# Designing a minibinder for a Thermofilum DNA-binding protein

The target is a DNA-binding protein from Thermofilum, or possibly one domain of it. Its site comprises an exposed strand edge, a neighbouring helix and a loop bearing a tryptophan.

Target sequence: MGFTAASMLARVESLEKLSYAKVTRLRLGDGQRKVEVEIPDRVLAEAGLTPGEGDLLEVEVRKELGDTRDWDIVMRGEVYLKRSNPPRVYVSLWGLQLVLEDPEALKNFDIGDKLYLFIRAKK

Starting binder, 70 residues: QDYWGLGLGIVQINAPDGKLRYYFPRRKKDGTVSVINIPNLKSLEDFTEEDAEKVKSMDDEEVEEYLNSL

A model of the two together, with the target as the first chain:
């Protein structure tokens, strides 16, 4: 039983400013897995983060909260959709979207599961 | 895609001043996402599904007052 479902050093592959909503969509990858997450611009600013293409971020996905002290942003969500081909788990963060493209995530999460997304800048 | 109001939505930030701060994102009628501070929260788990259900029926002022009361 693992409390950390995924841990990765991810590169910002692209980002999209959803200016009408004041939200940034980050598309992150480590060459094997991908994470797409919508983060309010105010959350990034309050955390002191200005991610750009090519930047490295450390990302964890956990089933339980655990210690949060060394992380810049922690968000709580709930799985609402699963798809195969490609293997994806869709997570709602109160209407903001997190997508985990990872075969292991597809195996380890079910609709209705709670999870936590942890993000910090790689220094 | 029927994921509106799921996931509790609470965001924890470890701010540059070293303090943990908690925010509730809320989509406003003009389409923007605002983030509302929850000043007395001490963990993401202190905001419950019951809290989330209550805020679904509130207007913006009511939500802010409710979140400040936690």
């Amino acid at each position: 039983m693992g409390f950390t479902a995924a841990s990765m050093l991810a590169r910002v592959e692209s980002l999209e400013k959803l200016s009408y909503a004041k939200v940034t969509r980050l598309r992150l990858g480590d060459g094997q897995r991908k994470v797409e997450v919508e983060i309010p611009d105010r959350v990034l600013a309050e955390a002191g983060l200005t991610p750009g293409e090519g930047d490295l971020l450390e990302v964890e996905v956990r089933k339980e909260l655990g210690d949060t002290r060394d992380w810049d942003i922690v968000m709580r969500g709930e799985v609402y959709l699963k798809r195969s081909n490609p293997p994806r788990v869709y997570v709602s963060l109160w209407g903001l979207q997190l997508v985990l493209e990872d075969p292991e995530a597809l195996k380890n999460f079910d609709i209705g599961d709670k999870l936590y997304l942890f993000i910090r800048a790689k220094k | 895609q029927d994921y509106w109001g799921l996931g509790l939505g609470i965001v924890q930030i470890n701010a540059p001043d070293g303090k943990l701060r908690y925010y509730f994102p809320r989509r406003k009628k003009d389409g923007t996402v605002s983030v509302i501070n929850i000043p007395n929260l001490k963990s993401l788990e202190d905001f419950t599904e019951e809290d989330a259900e209550k805020v679904k029926s509130m207007d913006d002022e009511e939500v802010e007052e409710y979140l400040n009361s936690l």

All structures and outcomes here are computed, and none has been confirmed by experiment. Mutations always belong to the binder, and each round is compared with the running best, initially the starting design.

## Round 1

What do p.Leu6Gln, p.Gln12Asn, p.Asn14Met and p.Glu45Arg do together? Predicted binding is about unchanged, so the starting design stays. The binder's loop residue 6 loses its hold on target Tyr80, Ser92 and Trp94, but strand residues 12 and 14 still pair with target Val74 and Asp72. Such backbone bonds can survive a change of side chain.

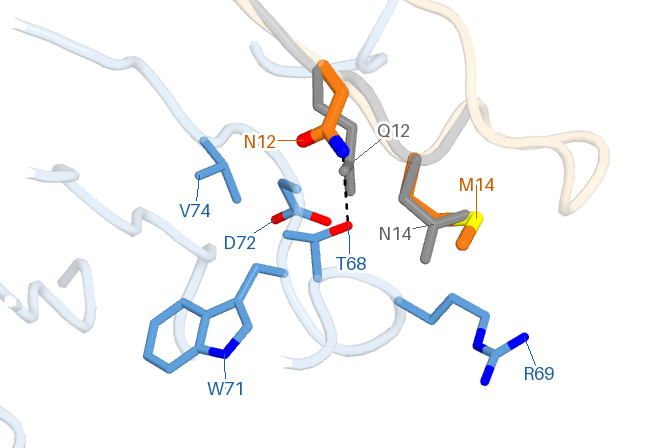
p.Gln12Asn and p.Asn14Met near target Thr68, Asp72 and Val74, with old side chains gray, new ones orange and target residues blue. In every panel, a dashed line is a polar contact in that particular model; some don't hold up in repeat predictions, and the text doesn't count them.

## Round 2

How do p.Gln12Trp, p.Ile13Phe, p.Glu45Val and p.Lys56Phe fare? The design is expected to be a much weaker binder. Binder residue 13 leaves target Val43, Glu46 and Ala47, and strand pairing with target Val74 and Asp72 disappears. The rings may displace the strand, though residues 45 and 56 also lose contacts.

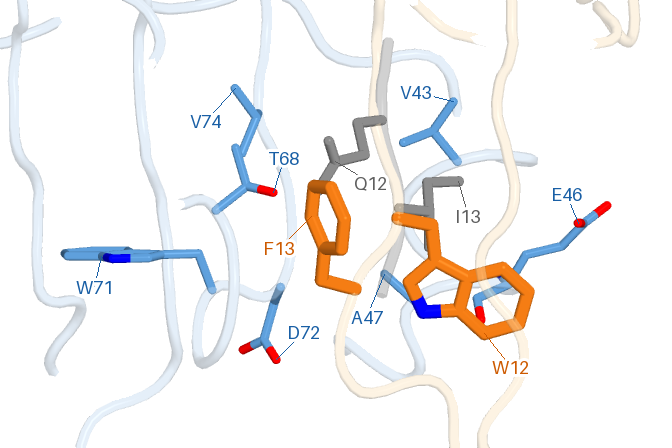
p.Gln12Trp and p.Ile13Phe near target Val43, Glu46 and Val74.

## Round 3

What follows from p.Gln12Asn, p.Phe24Tyr, p.Glu45Arg and p.Val55Tyr? They are predicted to impair binding. Binder Tyr24 still rests against target Trp94, but helix residue 55 no longer does. Since the mutations at 12 and 45 appeared in the neutral first round, suspicion falls on the tyrosines.

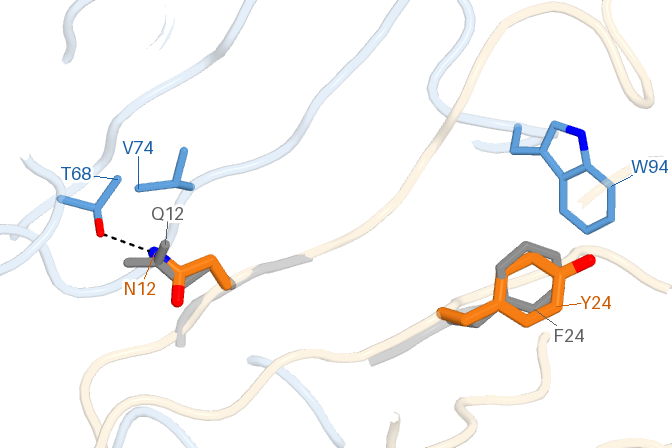
p.Gln12Asn and p.Phe24Tyr with target Thr68, Val74 and Trp94.

## Round 4

What about p.Gly5Leu, p.Val11Ala, p.Ile13Gln and p.Glu45Leu? This is a far poorer predicted binder. Binder Ala11 no longer reaches target Met75, polar Gln13 only grazes the target helix, and Leu45 drifts from target Leu65 and Tyr116. Reduced hydrophobic packing is a plausible cause.

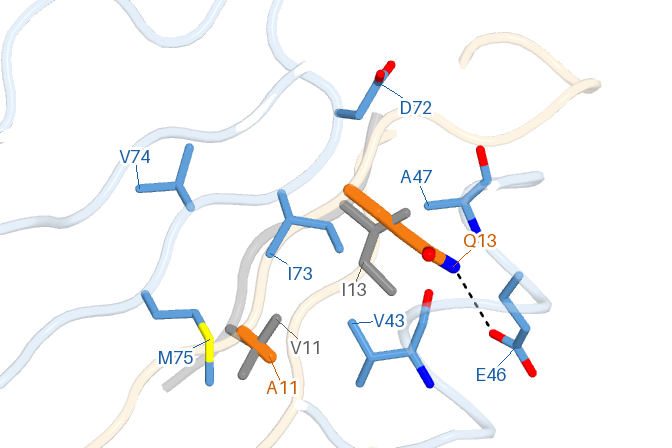
p.Ile13Gln and p.Val11Ala near target Val43, Ala47 and Met75.

## Round 5

What does p.Pro25Val do in the binder's second strand? It is predicted to improve binding and becomes the running best. Valine keeps proline's contact with target Leu96 and adds Pro40, while binder Arg27 gains a backbone bond to target Trp94. Valine suits strands and hydrophobic surfaces, which may help seat this segment.

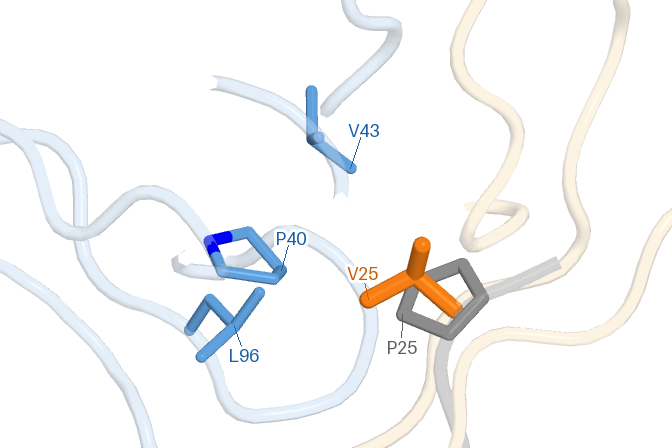
p.Pro25Val with target Pro40, Val43 and Leu96.

## Round 6

With Val25 carried forward, how do p.Ile13Tyr, p.Arg26Glu, p.Arg27Phe and p.Ala52Lys perform? They are predicted to diminish binding sharply. Binder residue 13 leaves the target helix, 26 and 27 leave target Trp94, and the salt bridge from 27 to target Glu38 goes. Lys52 still touches target Trp94, but no single culprit can be isolated.

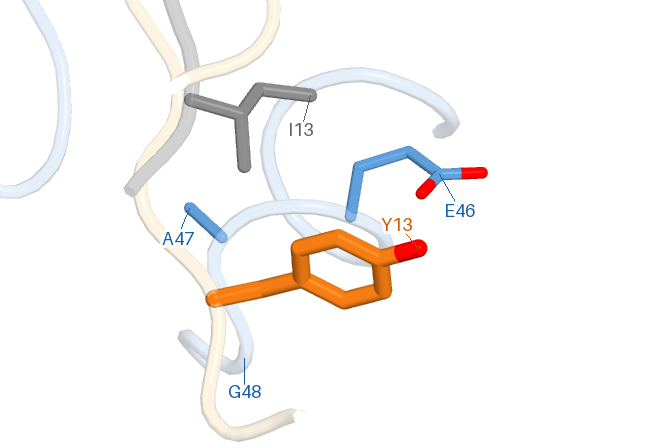
p.Ile13Tyr near target Glu46, Ala47 and Gly48, with the old binder laid onto the new pose.

## Round 7

What happens with p.Val11Leu, p.Ile13Phe, p.Phe24Val and p.Arg26Tyr? The design is predicted to bind far more weakly. The larger binder residues 11 and 13 reach further, to target Pro40 and Ile73, yet 24 and 26 lose their packing against target Trp94. Added contact in one patch apparently cannot offset losses elsewhere.

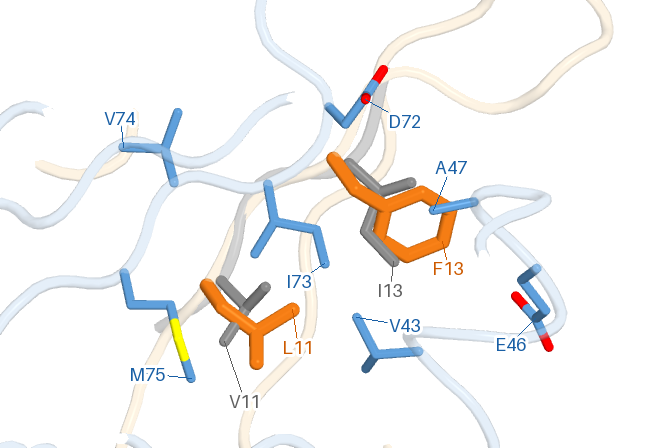
p.Ile13Phe and p.Val11Leu near target Val43, Ile73 and Met75.

## Round 8

How does the binder take p.Gly5Asn, p.Gly7Phe, p.Ile10Pro and p.Val11Ala? It is expected to be a much weaker binder. Its Phe7 settles against target Arg76 and Trp94, but Ala11 loses packing with target Val43 and Met75. Pro10, which has no amide hydrogen to donate, loses the backbone bond to target Arg76.

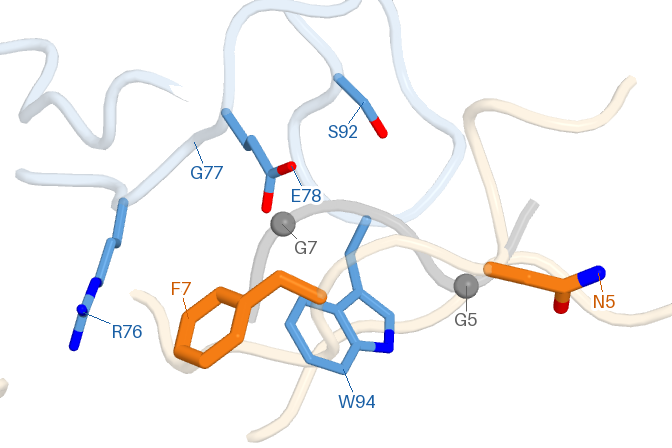
p.Gly7Phe and p.Gly5Asn near target Arg76, Glu78 and Trp94.

## Round 9

Does p.Glu45Asp matter alone? Predicted binding hardly moves, and the mutation is not kept. The shorter loop residue trades packing on target Leu65 for a salt bridge to target Arg76 and a hydrogen bond to Tyr116. Exposed polar bonds compete with water, which may limit their value.

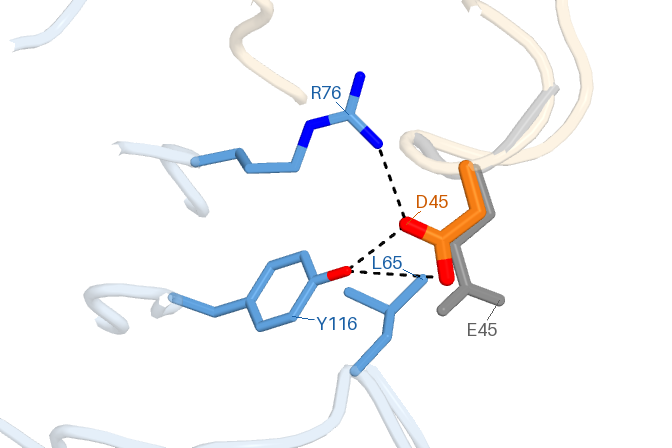
p.Glu45Asp with target Leu65, Arg76 and Tyr116.

## Round 10

What comes of p.Gly9Lys, p.Gln12Tyr, p.Asp30Ile and p.Leu44Arg? The result is a far poorer predicted binder, whose placement is too uncertain to read new contacts. Previously, binder Gln12 bonded to target Thr68 and Val74, while Leu44 nestled against target Leu65, Val74 and Tyr116. A charge could be costly in that hydrophobic patch.

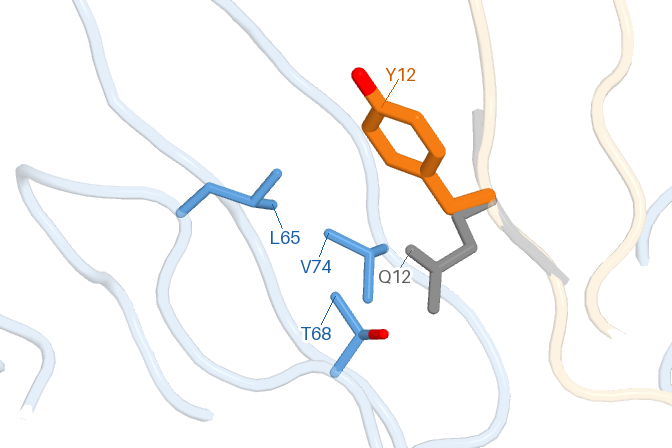
p.Gln12Tyr with target Leu65, Thr68 and Val74.

## Round 11

What is the effect of p.Phe47Leu? It is predicted to impair binding. Both versions of this binder loop residue merely brush target Arg76, so the contacts do not explain the result.

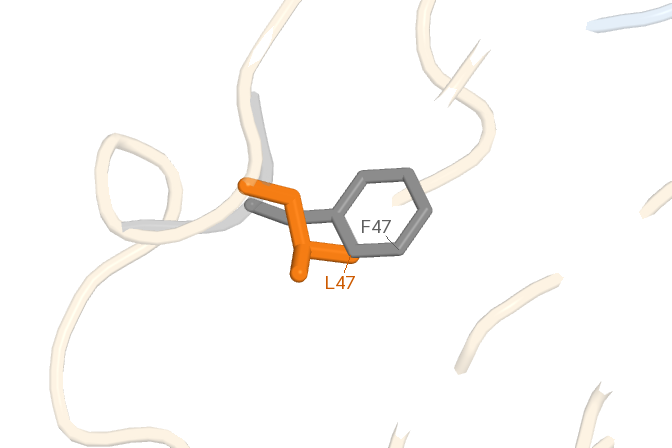
p.Phe47Leu, with no target residue close enough to draw.

## Round 12

How do p.Ile10Pro, p.Phe24Gln, p.Arg26Ala and p.Glu45Leu combine? The design is predicted to bind more weakly. Binder Leu45 keeps touching target Leu65, but Pro10 forfeits the backbone bond to target Arg76. Residues 24 and 26 again release target Trp94, and either loss could contribute.

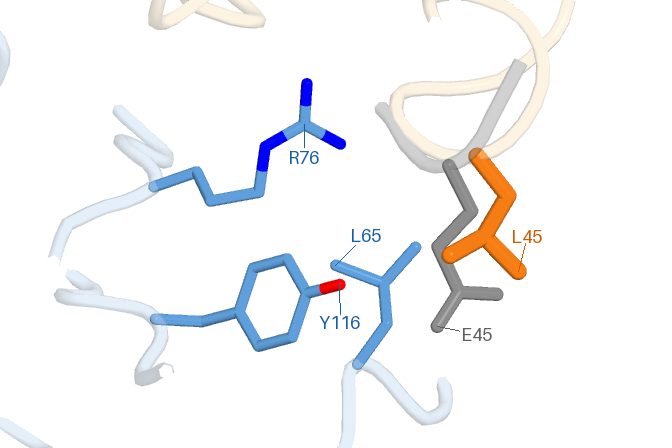
p.Glu45Leu with target Leu65, Arg76 and Tyr116.

## Round 13

What does p.Arg27Tyr change? This is an about equally good predicted binder, so arginine stays. The salt bridge to target Glu38 gives way to ring packing on target Ala21 and Leu96, perhaps an even exchange. The backbone bond to target Trp94 persists.

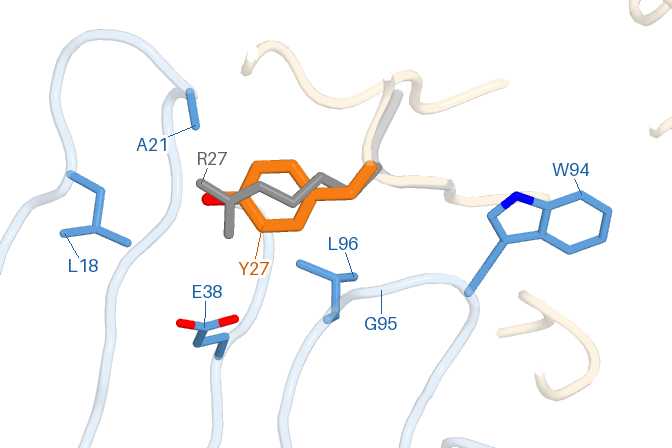
p.Arg27Tyr near target Ala21, Glu38, Trp94 and Leu96.

## Round 14

How does p.Tyr23Pro fare in the second strand? It is predicted to diminish binding. Packing on target Glu46 vanishes, and binder Val11 and Val25 lose target Val43 and Leu96, respectively. These wider losses suggest that proline distorts the binder's sheet.

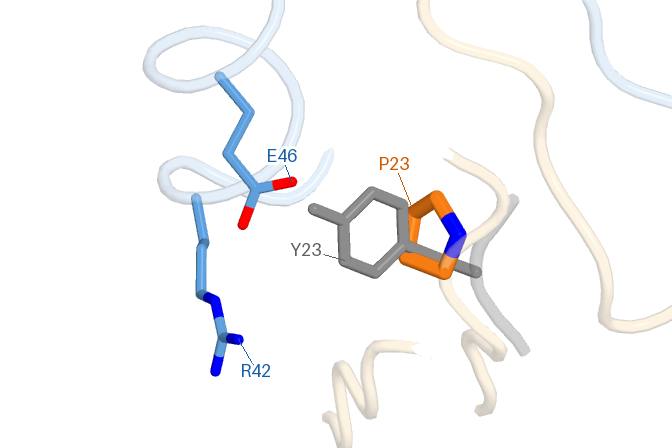
p.Tyr23Pro with target Arg42 and Glu46.

## Round 15

What does p.Ile10Trp do in the first strand? The design is expected to be a weaker binder. The backbone bond to target Arg76 disappears, and the ring only skims that strand. Tryptophan and proline both lose this bond, so branched isoleucine may hold the backbone in better alignment.

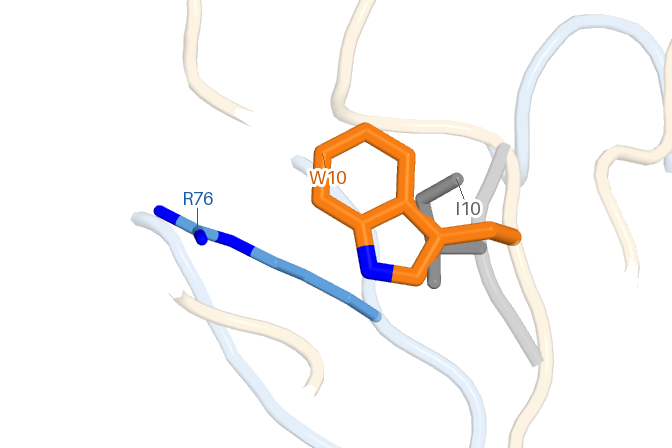
p.Ile10Trp with target Arg76.

## Round 16

What follows from p.Leu6Lys, p.Leu8Pro, p.Asn14Thr and p.Glu45Asp? Together they are predicted to boost binding, and all four enter the running best. Binder residues 6 and 8 give up packing on target Tyr80 and Arg76, while Gly7 between them gains backbone bonds to target Glu78 and Trp94. Proline may help set this loop's shape.

Binder Thr14 adds a bond to target Trp71's backbone, Asp45 bridges to target Arg76, and Arg21 bridges to target Glu46. Asp45 was neutral alone, and no single mutation can take the credit.

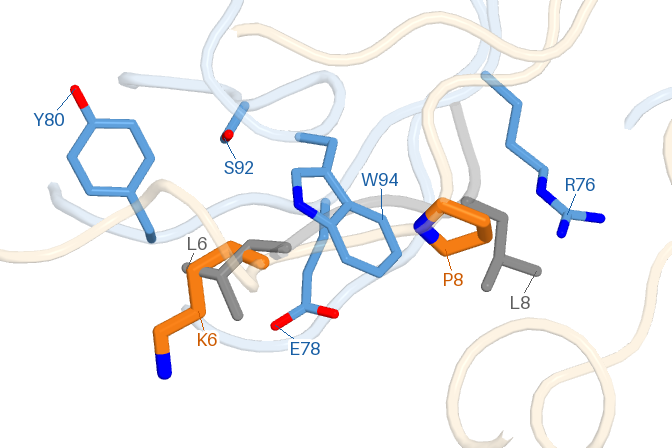
p.Leu6Lys and p.Leu8Pro near target Arg76, Glu78, Tyr80 and Trp94.

## Round 17

Does p.Arg27Lys make a difference? Predicted binding is essentially level, and the running best stands. Lysine loses the salt bridge to target Glu38 but keeps the backbone bond to target Trp94 and packing on Gly95. As with tyrosine, the bridge appears dispensable.

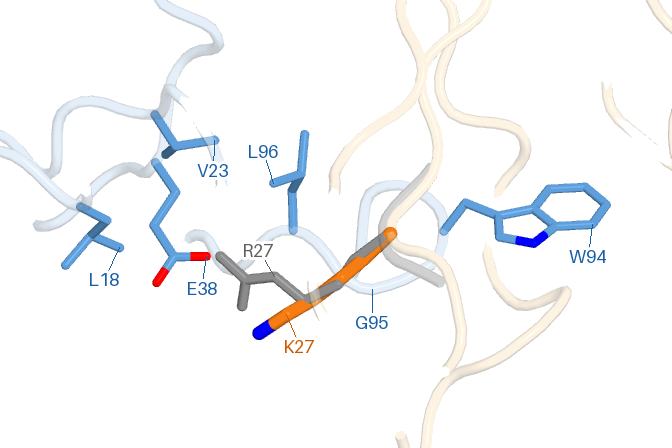
p.Arg27Lys near target Glu38, Trp94 and Gly95.

## What this target wants

The best design comes from round 16 and carries p.Leu6Lys, p.Leu8Pro, p.Asn14Thr, p.Pro25Val and p.Glu45Asp. It has a confidently modelled interface and is predicted to bind far more tightly than the starting design.

Final sequence: QDYWGKGPGIVQITAPDGKLRYYFVRRKKDGTVSVINIPNLKSLDDFTEEDAEKVKSMDDEEVEEYLNSL

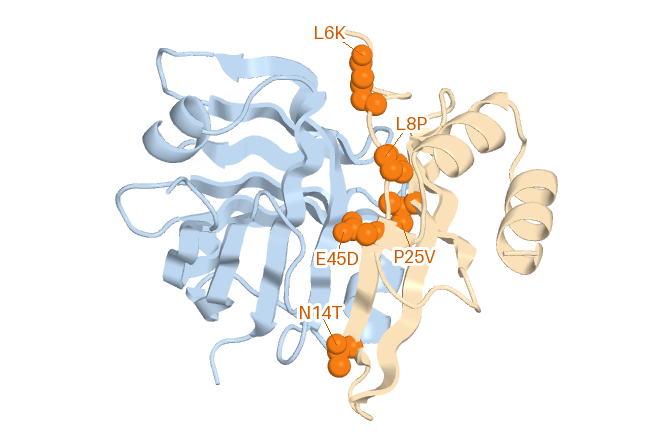
The final complex, with the target pale blue, the binder pale orange and side chains that differ from the start as orange spheres.

The predictions favor a binder strand whose residues 10, 12 and 14 pair with target Arg76, Val74 and Asp72. Between them, branched hydrophobic Val11 and Ile13 cover target Val43, Met75 and Ala47. Binder Val25 suits target Pro40 and Leu96, and Leu44 meets target Leu65 and Val74.

Target Trp94 is the other focus, receiving backbone bonds from binder residues 6, 7 and 27 and packing from Phe24, Arg26, Val55 and Lys56. Binder position 27 accepts arginine, lysine or tyrosine, and 45 accepts either acid.

The predictions argue against tryptophan at binder position 10, proline at 23 and leucine in place of Phe47. With less certainty, since these mutations came in groups, they also disfavor proline at 10, alanine at 11, rings at 12 or 13, and losing the ring at 24.